Nanobody recognition of a halobacterial dehydratase

The target is a putative pterin-4-alpha-carbinolamine dehydratase from Halobacteria, and the sequence used may represent just one domain of it. The binder is a nanobody of 114 residues.

Target sequence: MSDRLTDDEIQAQLPAAWDRDGDEIVRTFEFESYLEGVGFASAAGGLAEEAFHHPEMTIGWREVEVRLTTHDAGGITQKDIDLAERFDELAE

Starting nanobody sequence: QVQLQESGGGLVQAGGSLRLSCAASGSDVSRKIMGWYRQAPGKQREFVAISIGGITVSAGSVKGRFTISRDNAKNTVYLQMNSLEPEDTAVYYCNVKMNGEYYWGQGTQVTVSA

In silico complex, binder last:
Amino acid sequence: MSDRLTDDEIQAQLPAAWDRDGDEIVRTFEFESYLEGVGFASAAGGLAEEAFHHPEMTIGWREVEVRLTTHDAGGITQKDIDLAERFDELAE
Amino acid sequence: QVQLQESGGGLVQAGGSLRLSCAASGSDVSRKIMGWYRQAPGKQREFVAISIGGITVSAGSVKGRFTISRDNAKNTVYLQMNSLEPEDTAVYYCNVKMNGEYYWGQGTQVTVSA
């Protein structure tokens, strides 16, 4: 169980392509096709289950919006940052 | 920069099979998103299949007939095409997503005759 990160810690660690939206971090991933996005969401789900830490994902037209927060902590923790980095690697 | 070369296309009769290869050079693609797309004359390029993180997805029109697979030791991705139909006639392209950009091969022609 990770403690909630401070605003300064989040600013320092947030990966470049991610934004903060209140108590969540968010990134919209872009793809060549709709089904590539579905495949990404499926693979990201596998990583999430492995980490036992689950995002909200919205699959749109050639985009997947991924939102992360830690409900037990009431905000953003290191788990959110670490998983965001893994999702970035998956889509790079 | 990564370079992709498709091969294995050709002329085949309806009901037949082909296996396409996409050999990557210049970069290791084993952990990257790789896909197959096709373009018939006068049509937009369309999705065929992808491989990402151990997951594969295929277009509904080829599901059950086409299978994407990888050989990481050869830095190569394949498209096994079974039960081919004339409607599958197209130039088939592979691509890879690297650093936020898509790199494409030059394509290989598949022609399915009745």

The site comprises the target's helical face from Leu35 to Leu47, the stretch leading into it, and the C-terminus from Glu89 to Glu92. It combines acidic side chains with hydrophobic surface. The nanobody meets it with all three complementarity-determining regions (CDRs) and part of its framework.

All structures and effects on binding described here come from prediction, not from laboratory measurement. Residues are numbered sequentially along each chain, without an antibody numbering scheme. Every mutation is in the binder, and each trial modifies the running best, initially the starting nanobody.

Trial 1. G53L+G100N+Y102K alters CDR2 and CDR3. Binder Gly53 and Gly100 graze target Leu90 and Glu92, respectively, while Tyr102 lies against target Phe31, Glu32 and Glu36 and hydrogen-bonds to Glu36 and the Glu32 backbone. It seems from the prediction that this variant binds far less strongly than the running best, and it is dropped. No reliable binding mode emerges, so the loss cannot be traced to any one mutation.

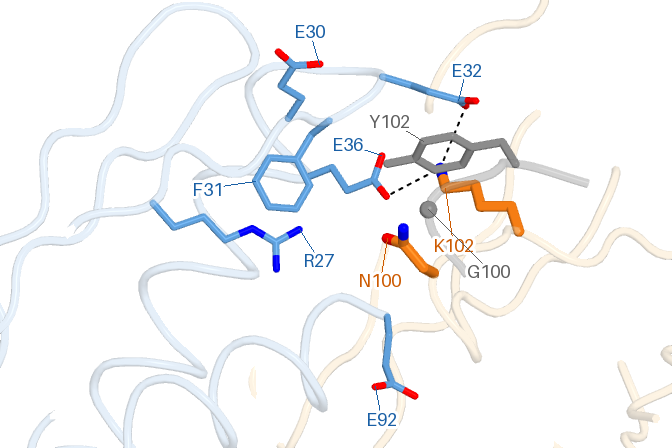
Y102K and G100N near target Arg27, Glu30, Phe31, Glu32, Glu36 and Glu92, with old side chains in gray, new ones in orange and target residues in blue. Throughout, dashed lines are the polar contacts of just the one model drawn; the text follows the consensus of the predictions, so the two can differ.

Trial 2. Y102K alone replaces the CDR3 tyrosine that contacts target Phe31, Glu32 and Glu36. The change is predicted to be roughly neutral and is not retained. Lys102 forms salt bridges with both glutamates, but the bridge between binder Lys32 and target Glu92 disappears, and binder Ile33 trades target Glu36 for Ala91. The new charge pairing may simply offset what is lost.

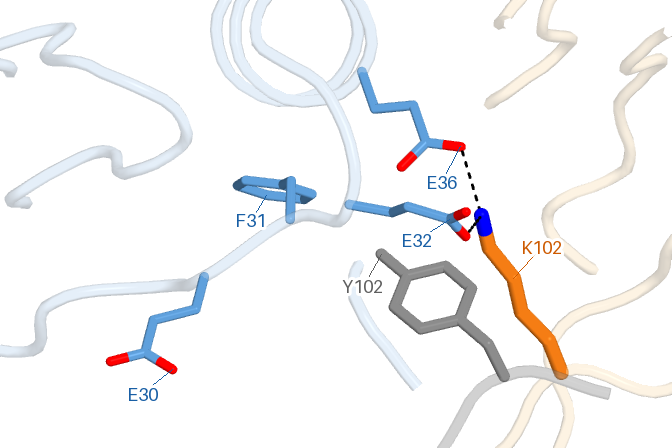
Y102K beside target Glu30, Phe31, Glu32 and Glu36.

Trial 3. I33M+Y102K pairs the same replacement of Tyr102 with a mutation of CDR1 Ile33, which rests on target Glu36. When both are introduced, predicted binding improves, and the variant becomes the running best. Lys102 again bridges target Glu32 and Glu36, Met33 only brushes Glu36, and binder Lys32 now keeps its bridge to target Glu92. Comparison with trial 2 credits methionine, at least alongside Lys102. Its flexible, unbranched chain may be easier to accommodate than isoleucine.

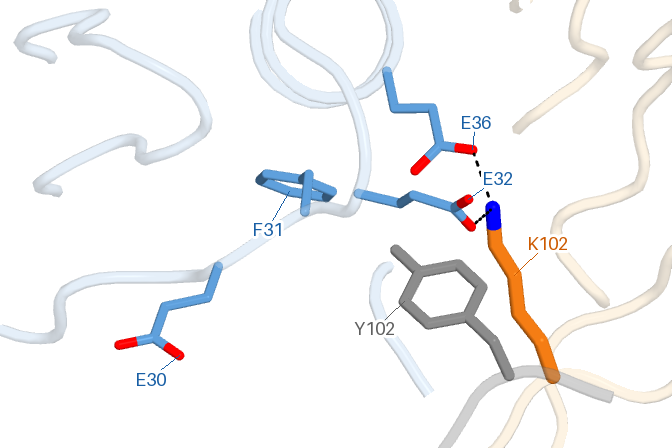
Y102K with target Glu30, Phe31, Glu32 and Glu36.

Trial 4. I52V+K97H+K102R changes three binder contacts. Ile52 in CDR2 sits on target Gly39, Phe40 and Leu90; Lys97 in CDR3 lightly touches Glu30, Ala91 and Glu92; and Lys102 pairs with Glu32 and Glu36. The variant appears to bind far less strongly in the model and is discarded. It has no dependable pose. Valine may cover too little hydrophobic surface, but either CDR3 mutation could also be responsible.

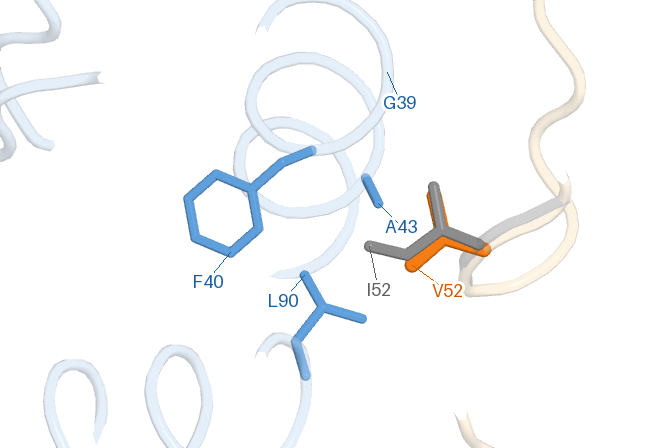
I52V near target Gly39, Phe40, Ala43 and Leu90.

Trial 5. R31N replaces a CDR1 arginine that makes no persistent contact with the target. The prediction marks this as a probably neutral change, and Arg31 stays. Asn31 also lacks a steady partner, although binder Ile52 gains contact with target Ala43. A side chain that engages nothing presumably has little influence in this pose.

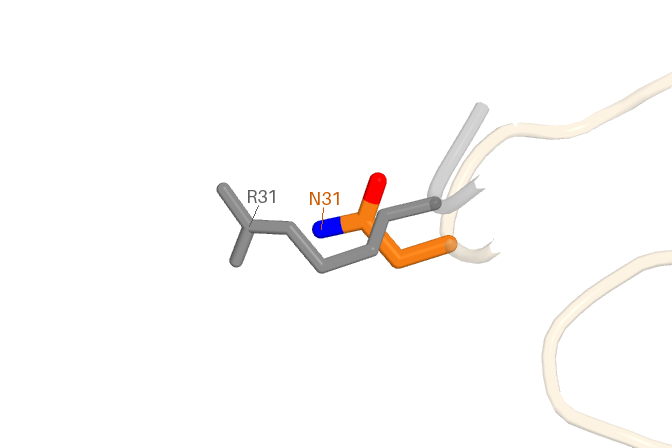
R31N, with no target residue close enough to be drawn.

Trial 6. M33Y puts an aromatic ring in place of the CDR1 methionine that brushes target Glu36. With this mutation, predicted binding declines sharply, and Met33 is kept. The model cannot place the variant with confidence. A broad, rigid ring may not fit against the target helix, so a light contact need not imply spare room.

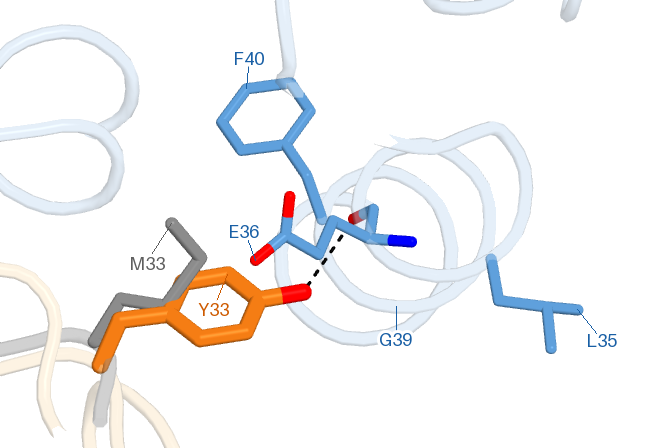
M33Y beside target Leu35, Glu36, Gly39 and Phe40.

Trial 7. K32R+M33V changes adjacent CDR1 residues, the lysine paired with target Glu92 and the methionine near target Glu36. The variant seems to bind far more weakly than the running best in the prediction and is set aside. No convincing complex forms. Valine restores the β-branching of the original isoleucine with less reach, while arginine keeps the charge but alters its geometry. Their effects cannot be separated.

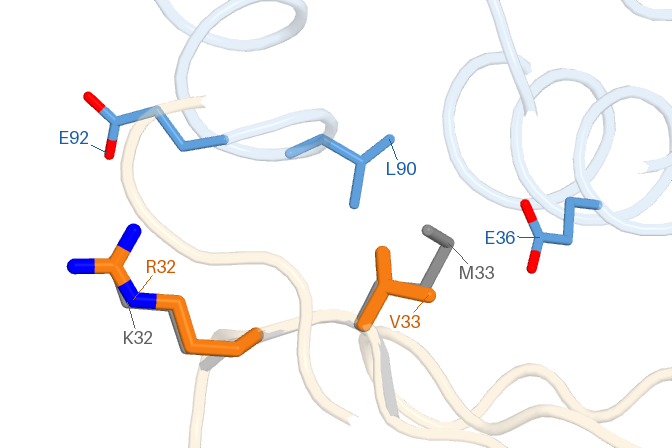
K32R+M33V laid onto the earlier design's pose, with target Glu36, Leu90 and Glu92.

Trial 8. G53V adds a side chain to CDR2 where glycine skims target Ala43 and Leu90. The result is probably a worse binder, according to the model, and is not carried forward. Val53 barely reaches Leu90. Binder Ile52 gains target Ala43 but leaves Gly39 and Phe40, and the salt bridge from binder Lys32 to target Glu92 breaks. Valine apparently disturbs its neighbours without adding useful packing of its own.

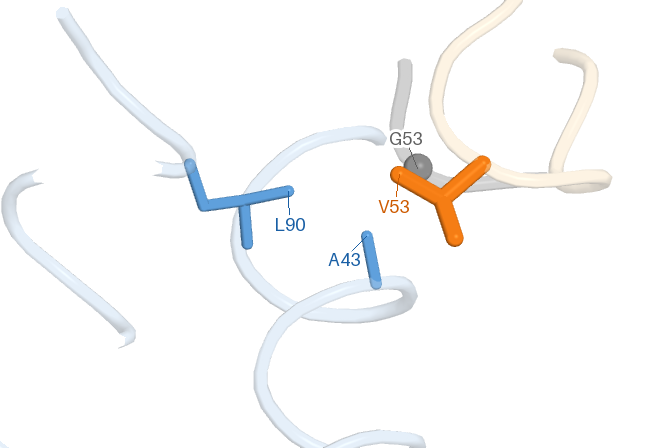
G53V near target Ala43 and Leu90.

Trial 9. A59Y enlarges a CDR2 residue in marginal contact with target Leu35. When it is introduced, computed binding declines, so Ala59 remains. Tyr59 touches Leu35 just as lightly, and the contacts do not explain the decline.

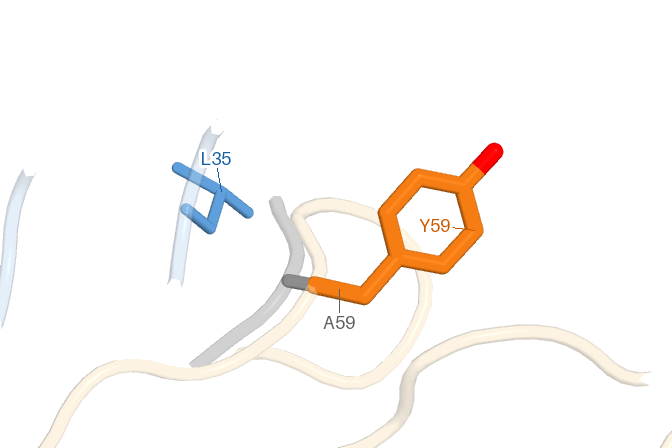
A59Y beside target Leu35.

Trial 10. I52Q substitutes a polar amide for the CDR2 isoleucine lying on target Gly39, Phe40 and Leu90. This variant appears to have far lower predicted affinity and is dropped. Its placement on the target is uncertain. Burying an amide against nonpolar surface probably costs hydration without supplying hydrogen bonds in return. Together with trial 4, this is consistent with a need for a sizeable hydrophobic side chain.

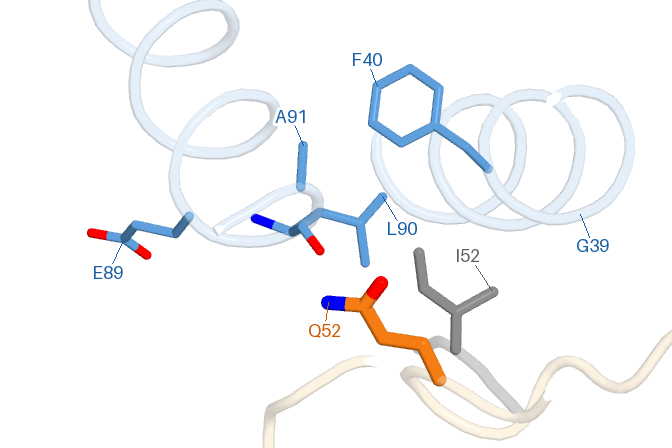
I52Q laid onto the earlier design's pose, with target Gly39, Phe40, Glu89, Leu90 and Ala91.

Trial 11. G53L+N99R+G100N changes three lightly engaged binder positions. Gly53 skims target Ala43 and Leu90, Asn99 in CDR3 grazes Glu92, and Gly100 has no lasting contact. The prediction indicates a probably better binder, which becomes the running best. Leu53 nestles against target Ala43, Leu47 and Leu90, while Arg99 and Asn100 both form backbone-to-backbone hydrogen bonds with target Ala91. Binder Lys32 exchanges its salt bridge for hydrogen bonds to the Glu89 and Glu92 backbone, and target Phe40 gains binder Met33 as Ile52 leaves it and Gly39. Leucine may reach a hydrophobic patch that valine cannot, but no mutation is isolated here. G53L and G100N also appear in trial 1, so their value probably depends on the surrounding residues.

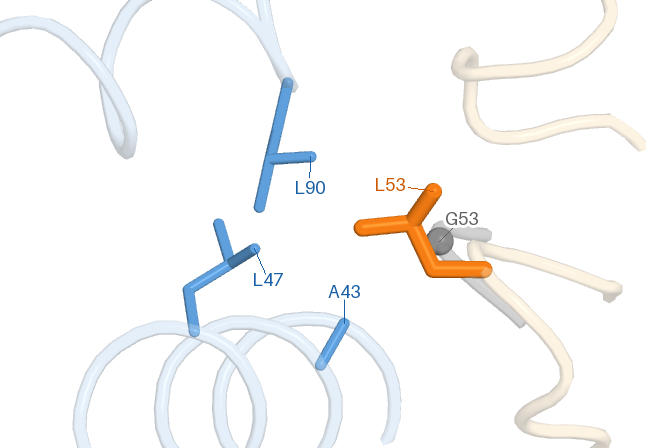
G53L with target Ala43, Leu47 and Leu90.

Trial 12. R99E reverses the charge of the CDR3 residue whose backbone bonds to that of target Ala91. With the reversal, predicted binding declines, and Arg99 is retained. Glu99 loses the hydrogen bond and only grazes target Glu92. Repulsion from the acidic C-terminus probably displaces the loop, showing how a backbone contact can depend on side-chain charge.

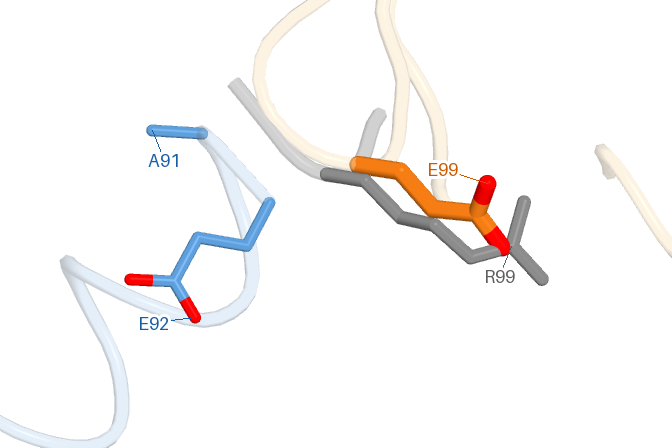
R99E near target Ala91 and Glu92.

Trial 13. R31N is tried again, with binder Arg31 now lying close to target Arg86. This time the variant seems to bind more strongly in the model, and it becomes the running best. Asn31 makes only light contact with target Glu89 and Leu90, so the gain probably comes from relieving repulsion between like charges. That proximity is not seen in trial 5, which would explain the neutral result there.

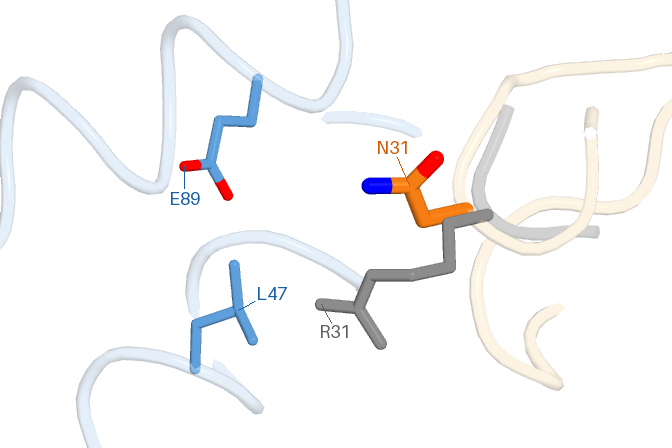
R31N with target Leu47 and Glu89.

Trial 14. K97F replaces a CDR3 lysine that now hydrogen-bonds to the backbone of target Glu30 and leans on Phe31. The variant is predicted to be a better binder and takes over as the running best. Phe97 gives up both contacts and settles against target Ala91. Nonpolar packing beside the C-terminus may be worth more than a hydrogen bond that requires partly burying a charge.

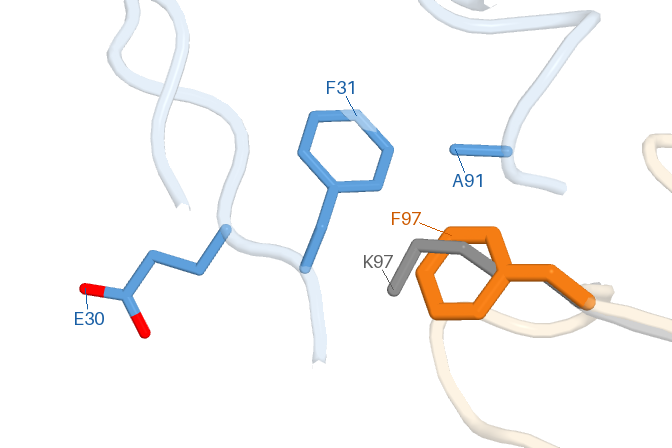
K97F near target Glu30, Phe31 and Ala91.

Trial 15. L53R+S58R+A59S alters CDR2, where Leu53 fits against target Ala43, Leu47 and Leu90, and Ser58 and Ala59 brush Leu35. When these mutations are introduced, predicted binding falls steeply, and none is kept. No credible pose is found. Placing arginine on a hydrophobic patch near target Arg86 is a plausible cause, although the other mutations may contribute.

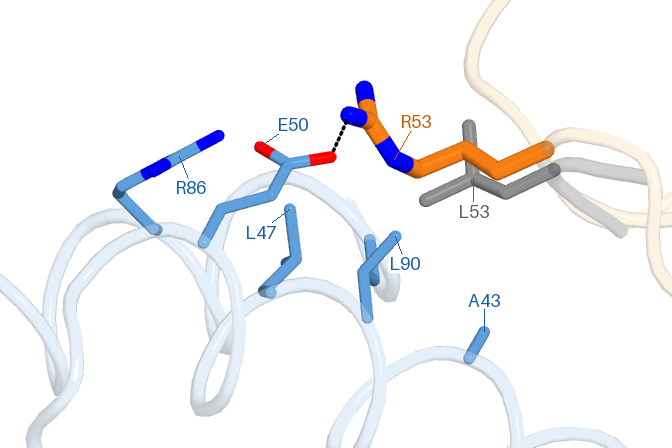
L53R with target Ala43, Leu47, Glu50, Arg86 and Leu90.

Trial 16. S58V+F97S+R99N changes the binder serine at the edge of target Leu35, the phenylalanine on Ala91, and the arginine whose backbone bonds to Ala91 and Glu92. The variant appears to bind far less strongly in the prediction and is discarded. Its binding mode is unresolved. Removing both the ring and the positive charge may loosen CDR3 from the target's C-terminus, but the individual contributions are unknown.

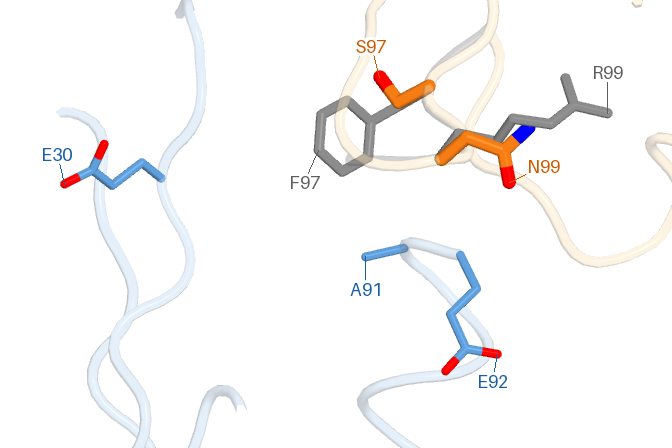
F97S and R99N laid onto the earlier design's pose, with target Glu30, Ala91 and Glu92.

The overall best is the design from trial 14, carrying R31N+I33M+G53L+K97F+N99R+G100N+Y102K. It is predicted to bind far better than the starting nanobody, with a confidently modelled interface.

Final nanobody sequence: QVQLQESGGGLVQAGGSLRLSCAASGSDVSNKMMGWYRQAPGKQREFVAISILGITVSAGSVKGRFTISRDNAKNTVYLQMNSLEPEDTAVYYCNVFMRNEKYWGQGTQVTVSA

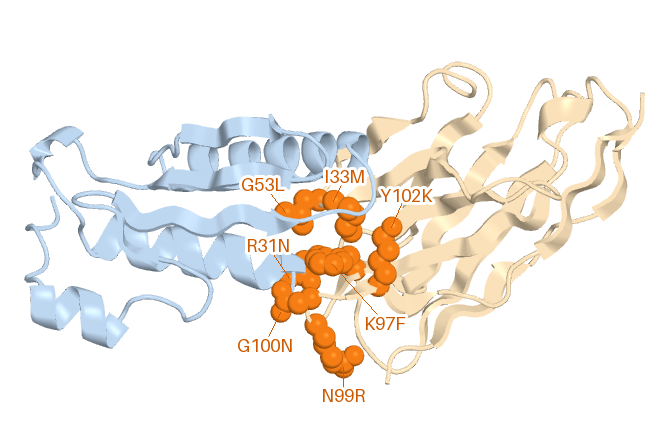
The whole final complex, with the target in pale blue, the binder in pale orange and side chains that differ from the start as orange spheres.

The predictions favor a binder that matches three features of this target. The acidic pair Glu32 and Glu36 takes positive and hydrogen-bonding partners: binder Lys102 bridges both, framework Arg45 pairs with Glu32, and Tyr37 bonds to Glu36 and neighbouring Ser33. Framework Phe47 and CDR2 Ile50 pack alongside. These framework residues and Ile50 are never varied, so their importance is inferred from contacts alone.

The hydrophobic surface calls for aliphatic side chains of suitable reach. Binder Ile52 and Leu53 together cover target Ala43, Leu47 and Leu90, flexible Met33 lies on Glu36 and Phe40, and Ile55 and Val57 extend the contact to Ser42 and Leu35.

The target's C-terminus offers backbone hydrogen bonds to binder Lys32, Arg99 and Asn100, the last also bonding to target Arg27, while binder Phe97 covers Ala91. The predictions favor a positive residue over an acidic one at binder position 99, and a neutral residue at 31 once it approaches target Arg86. They argue against tyrosine at 33 or 59, glutamine at 52 and valine at 53, and, less conclusively, against putting a charge at 53 or a small polar residue at 97.